The target is a GIY-YIG domain-containing protein from Candidatus Moranbacteria, or possibly one domain of it: MNNYFIYLLISQDKQRTYTGFTDNIENRIKKHKTKGVRTTKNFGDFGYIILEKVLPDERLAREAEKYWKSASGRRRIKEILKNKED

The starting design is a 68-residue minibinder: SEKEVIESLLNIVDIALDKKLSKDELKAVYELMMRIMKDNGISWKKLNPKIKEFLKSVGPKVFKDELQ

Modelled complex:
């Protein structure tokens, strides 16, 4: 059974973020780093964090991603990034 | 909106009931639902009965009191 992750890419200057999901975090991050993903190829250097894991179904991952891309999710992401600036 | 949040919770319940999830997977689903409710100010009274029944049935399973 595949586990899905919700991840957040964060540009080094924290001015750009990207939310996505995958069942293979290492391969997906590698694709971002080799600039094989158009939405993030201009990020320059970036890090990532895991927002969700142990999502047992792609449909559940889509529901979680929908939350993180909503206004409420964006507010939570801003709070997370603010705390990392400490 | 509140309506969209409740529809999202209901969809999560439908997916979880359609699959045979492990205790760890049910815990992840339960925590996702709780976070969505908390962040959107959704009170228990506003929930669809199907959502209420799911949460009542899963809560004890994933947060089962340790036996004495």
């Amino acid at each position: 059974m595949n586990n899905y992750f919700i991840y957040l890419l964060i540009s080094q200057d924290k001015q750009r973020t990207y939310t996505g999901f995958t069942d293979n975090i290492e391969n997906r991050i590698k694709k971002h780093k080799t600039k094989g993903v158009r939405t993030t190829k201009n990020f320059g250097d970036f890090g990532y964090i895991i927002l969700e894991k142990v999502l047992p179904d792609e449909r559940l991952a889509r529901e979680a991603e929908k939350y993180w891309k909503s206004a409420s999710g964006r507010r939570r992401i801003k709070e997370i990034l603010k705390n990392k600036e400490d | 909106s509140e309506k969209e949040v409740i529809e999202s919770l209901l969809n999560i319940v439908d997916i979880a009931l359609d699959k045979k999830l492990s205790k760890d997977e049910l815990k992840a689903v339960y925590e996702l639902m709780m976070r969505i409710m908390k962040d959107n100010g959704i009170s228990w009274k506003k929930l669809n009965p199907k959502i209420k029944e799911f949460l009542k049935s899963v809560g004890p399973k994933v947060f089962k009191d340790e036996l004495q």

The site spans a target strand carrying Glu52 and Val54, a loop with Pro56 and Asp57, and a helical stretch including Arg59, Leu60, Glu63, Ala64 and Tyr67. The binder meets it with its first two helices and the loop between them. All structures here are computer models, and all binding outcomes are predictions drawn from them.

Each trial changes the binder and is compared with the incumbent, the best design so far.

What does glutamine in place of Asp39 do? This second-helix aspartate packs against and hydrogen-bonds to the target's Tyr67, and forms a salt bridge with its Arg76.

Result: The change is predicted to be deleterious, and the variant has no reliable pose. Glutamine can hydrogen-bond but is uncharged, so losing the salt bridge is a plausible cause.

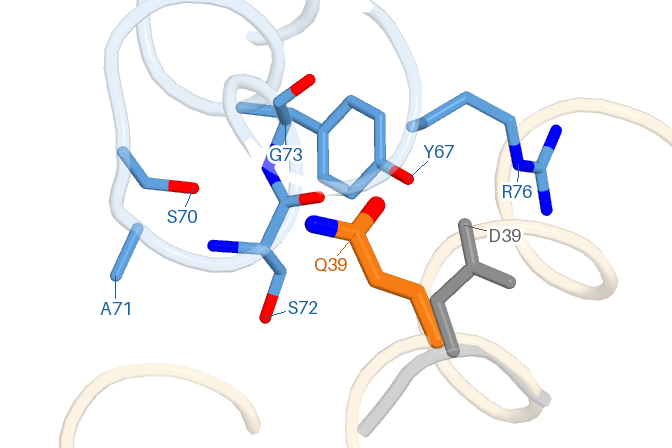
Glutamine (orange) in place of Asp39 (gray), laid onto the earlier pose, near target residues (blue) including Tyr67, Ser72 and Arg76. In every panel, a dashed line is a polar contact in that particular model; some don't hold up in repeat predictions, and the text doesn't count them.

How about valine in place of Asp39, the same neighbor of the target's Tyr67 and Arg76?

Result: Valine is expected to hurt, again leaving the pose uncertain. Its side chain offers neither charge nor hydrogen bonds, which fits a preference for an acid here.

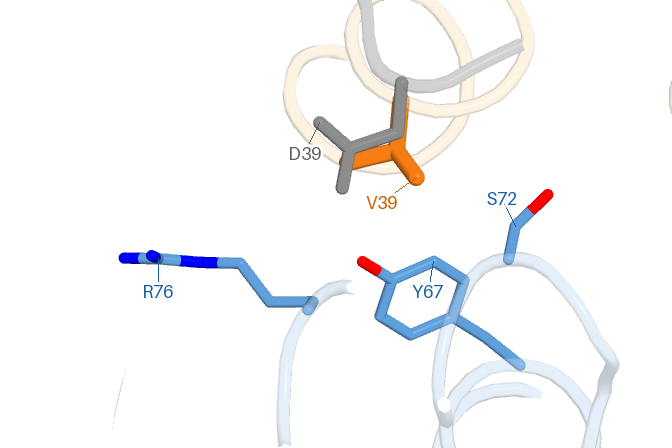
Valine in place of Asp39, with the target's Tyr67, Ser72 and Arg76.

What happens with glutamate in place of Ile15, isoleucine in place of Leu32 and serine in place of Asp39? Ile15 lies against the target's Asp57, Arg59 and Leu60, Leu32 against its Ala64, and Asp39 against its Tyr67 and Arg76.

Result: The variant is predicted to bind far worse, with no trustworthy pose. Putting a charge beside the target's Leu60 and removing the acid at 39 are both suspects, but the effects cannot be separated.

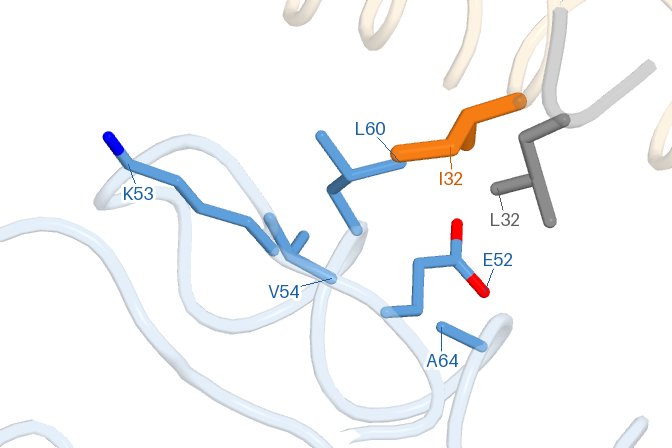
Isoleucine in place of Leu32, with the target's Val54, Leu60 and Ala64.

Does threonine in place of Ile36 matter? This second-helix isoleucine has no lasting contact with the target.

Result: Predicted binding is worse, and the model cannot place the binder with confidence. Contacts offer no explanation, though a smaller, polar side chain might weaken the binder's own packing.

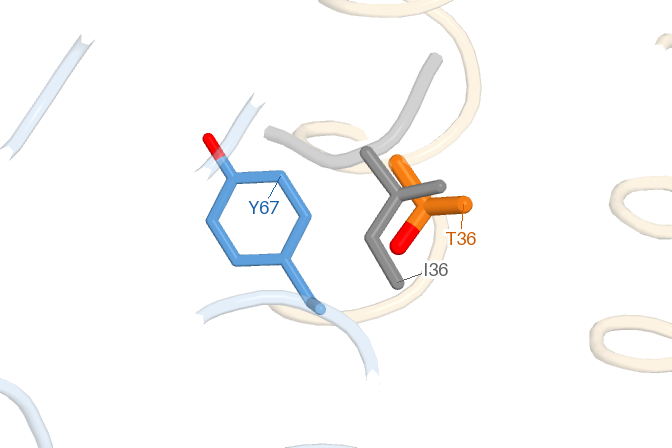
Threonine in place of Ile36, near the target's Tyr67.

What about arginine in place of Lys27, another second-helix residue with no regular target partner?

Result: The change is predicted to be beneficial and is carried forward. Arginine finds no partner either, although the backbone of the binder's Asp39 gains a hydrogen bond to the target's Ser72. Any benefit seems indirect.

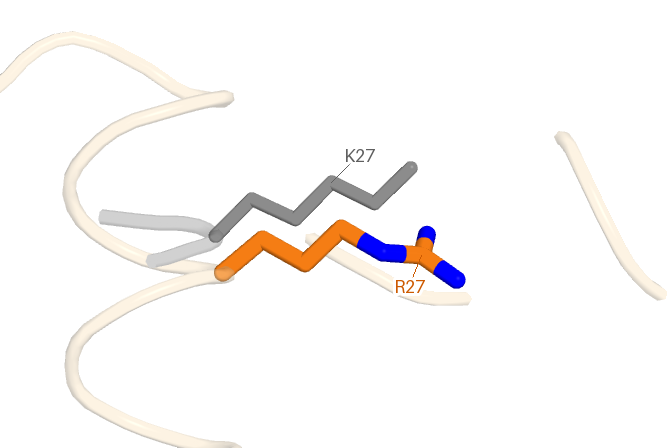
Arginine in place of Lys27, with no target residue close enough to draw.

How does the binder fare with glutamate in place of Asp18, tyrosine in place of Ala28 and phenylalanine in place of Tyr30? Ala28, on the second helix, just grazes the target's Val54, while the other two make no consistent contact.

Result: This variant is predicted to bind better and becomes the incumbent. Glu18, one carbon longer than aspartate, reaches the target's Arg59 for a salt bridge. Tyr28 hydrogen-bonds to the target's Glu52 and rests against that residue, Val54, Leu55 and Leu60. Phe30 stays out of the interface.

Nearby, the binder's Glu25 trades the target's Pro56 for Leu55, and Ile15 loses touch with the target's Asp57 and Leu60. The salt bridge and the ring covering nonpolar surface both look useful, but no single change can take the credit.

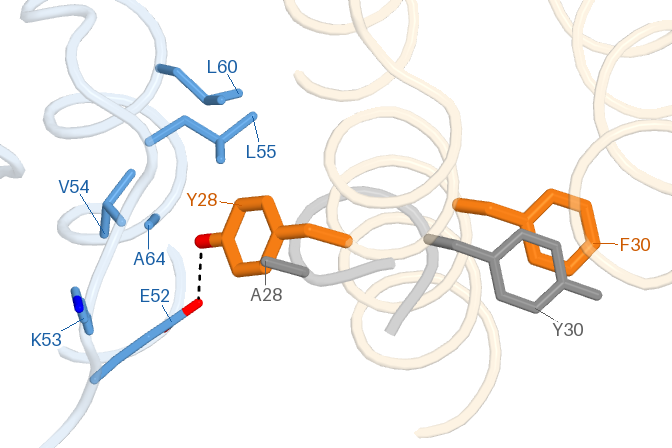
Tyrosine in place of Ala28 and phenylalanine in place of Tyr30, with the target's Glu52, Val54, Leu55 and Leu60.

What comes of arginine in place of Ser8? This first-helix serine hydrogen-bonds to the target's Glu63.

Result: Arginine is expected to help, and it joins the incumbent. It lies along Glu63 and forms a salt bridge with it, apparently outweighing the nearby positive charge of the target's Lys66. The binder's Asn11 lets go of Glu63, while Ile15 regains the target's Leu60 and Tyr28 loses it.

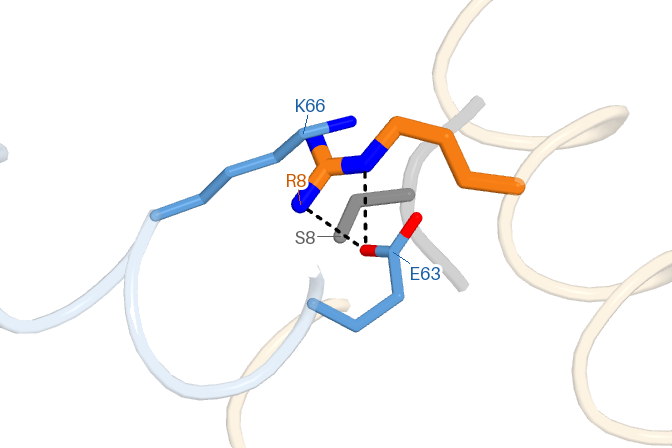
Arginine in place of Ser8, with the target's Glu63 and Lys66.

What is the effect of phenylalanine in place of Arg35? From the second helix, this arginine pairs with the target's Glu52 and leans on its Tyr67.

Result: Predicted binding is much worse. The ring packs against the target's Tyr67 and Arg76, but the salt bridge is gone. Extra packing seems a poor substitute for a charge partner to Glu52.

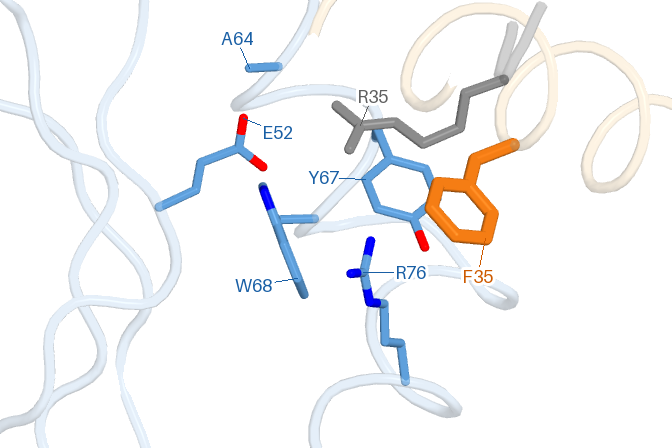
Phenylalanine in place of Arg35, with the target's Glu52, Tyr67 and Arg76.

And lysine in place of Ile15, the first-helix residue now nestled against the target's Arg59 and Leu60?

Result: The change is predicted to be strongly deleterious. Lysine forms a salt bridge with the target's Asp57 but abandons both earlier contacts. The binder's Glu18 also loses its bridge to Arg59, and Lys19 stops packing against Asp57. The new ion pair probably costs more than it brings.

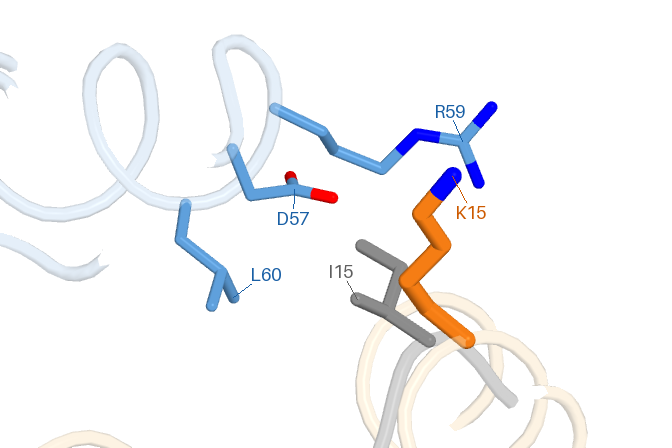
Lysine in place of Ile15, with the target's Asp57, Arg59 and Leu60.

What does phenylalanine in place of Leu21 do? This loop leucine only brushes the target's Leu55.

Result: The change is predicted to be neutral and is not kept. The ring settles against the target's Leu55 and Leu60, so added contact does not guarantee a predicted gain.

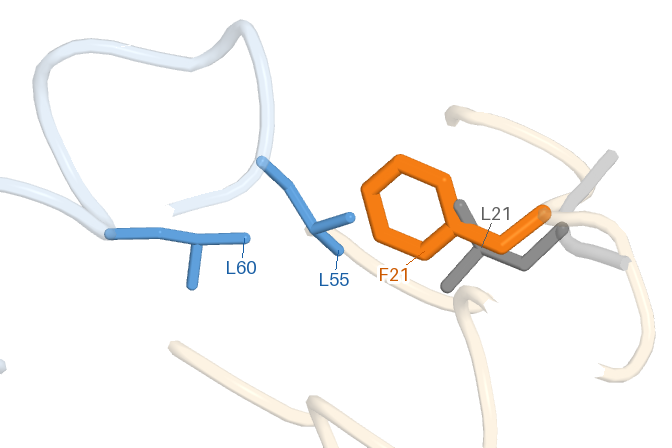
Phenylalanine in place of Leu21, with the target's Leu55 and Leu60.

How about asparagine in place of Lys20, a loop residue without a steady target partner?

Result: Predicted binding is about the same, and the incumbent stays. Asparagine also sits idle, suggesting that the interface does not need this charge.

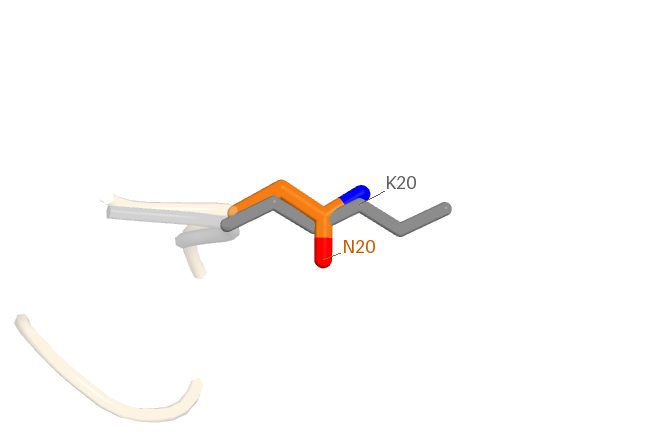
Asparagine in place of Lys20, with no target residue within drawing range.

What follows from lysine in place of Arg8, alanine in place of Ile15 and glutamine in place of Glu18? On the target, Arg8 pairs with Glu63 near Lys66, Ile15 touches Arg59 and Leu60, and Glu18 pairs with Arg59.

Result: The trio is expected to hurt badly, and no dependable pose emerges. Lysine keeps its charge, but alanine gives up nonpolar bulk and glutamine cannot form a salt bridge. Each change's share of the loss is unknown.

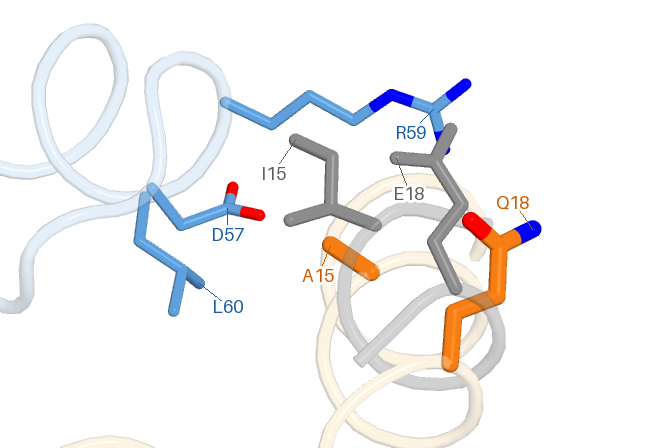
Alanine in place of Ile15 and glutamine in place of Glu18, with the target's Asp57, Arg59 and Leu60.

Does serine in place of Glu53 make a difference? This residue sits on the binder's third helix, outside the interface.

Result: The predicted effect is neutral, so glutamate stays. Serine makes no stable target contact either.

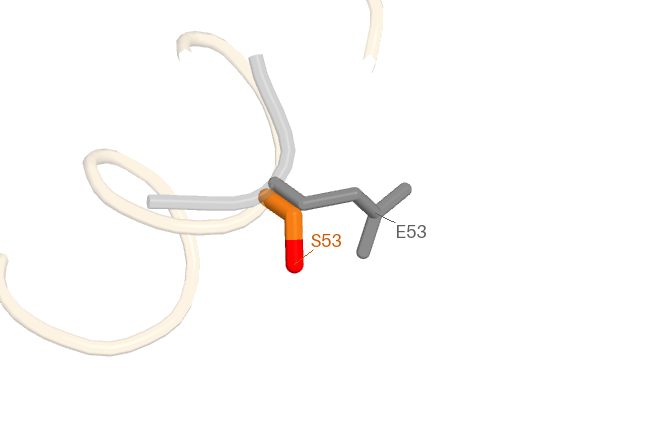
Serine in place of Glu53, with no target residue near enough to show.

What about threonine in place of Val5, glutamate in place of Lys23 and arginine in place of Pro60? They lie one on each of the binder's first three helices, and none holds a target contact.

Result: The variant is predicted to bind about as well and is set aside. The new residues also stay clear of the target, which probably explains why even a charge reversal is tolerated.

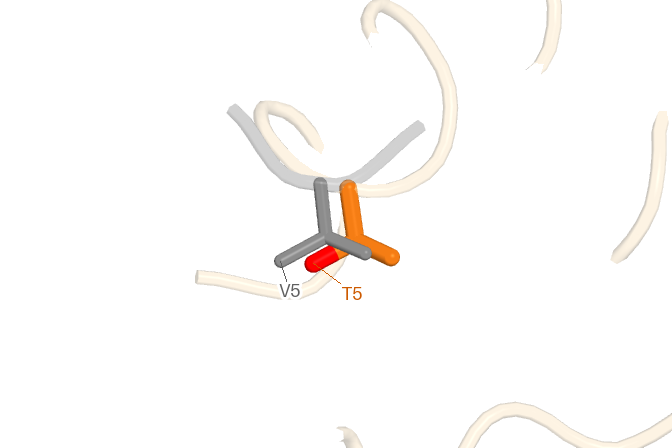
Threonine in place of Val5, with no target residue close enough to draw.

What happens with arginine in place of Lys56, a third-helix residue that does not engage the target?

Result: The change is expected to make little difference and is not adopted. Arginine keeps the charge and gains no partner.

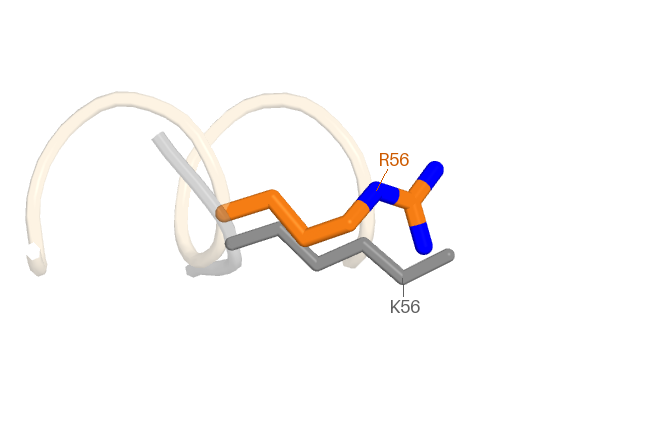
Arginine in place of Lys56, with no target residue within drawing range.

How does leucine in place of Arg8 fare? The arginine forms a salt bridge with the target's Glu63, close to its Lys66.

Result: The variant is predicted to bind worse. Leucine packs against the target's Glu63 and Tyr67, and the binder's Asn11 resumes hydrogen-bonding to Glu63. But Leu32 loses the target's Ala64, and Asp39 loses its Ser72. With both serine and leucine trailing arginine, the charge pairing seems to matter.

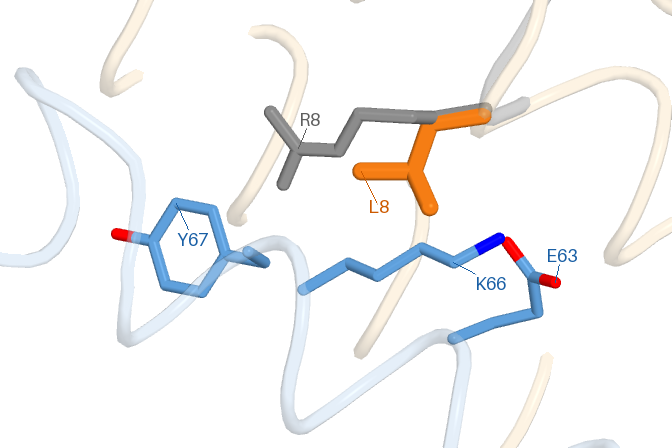
Leucine in place of Arg8, the old binder laid onto the new pose, with the target's Glu63, Lys66 and Tyr67.

The best design overall carries Arg8, Glu18, Arg27, Tyr28 and Phe30. It has a confidently modeled interface and is predicted to bind far better than the start: SEKEVIERLLNIVDIALEKKLSKDELRYVFELMMRIMKDNGISWKKLNPKIKEFLKSVGPKVFKDELQ

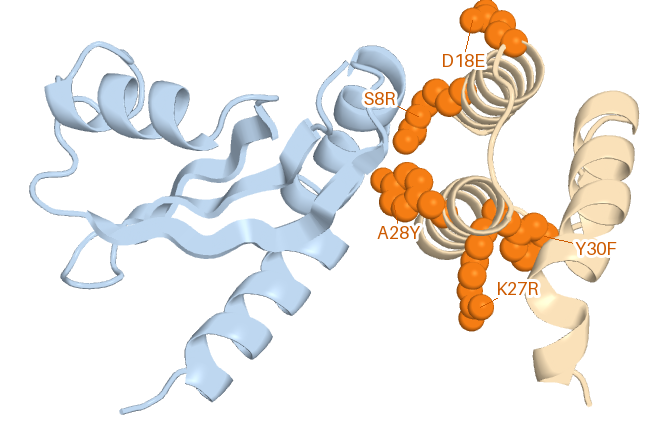
The final complex, target pale blue and binder pale orange, with side chains that differ from the start as orange spheres.

For this target, the predictions favor a nonpolar center ringed by matched charges. In the center, the binder's Ile12 and Ile15 cover the target's Leu60, and Leu32 meets its Ala64. The binder's Tyr28, tested only alongside other changes, spans the target's Val54 and Leu55 and hydrogen-bonds to its Glu52.

Around the rim, the favored binder has arginine at 8 for the target's Glu63, arginine at 35 for Glu52, lysine at 19 for Asp57 and glutamate at 18 for Arg59. Aspartate at 39 beats the alternatives tried in the starting design, and arginine at 27 is favored for unclear reasons.

The predictions argue against trading the arginines at 8 or 35 for nonpolar side chains, putting a charge at 15, or giving up Ile36 for threonine. Extra bulk at 21 and the changes tried on the third helix bring no predicted gain.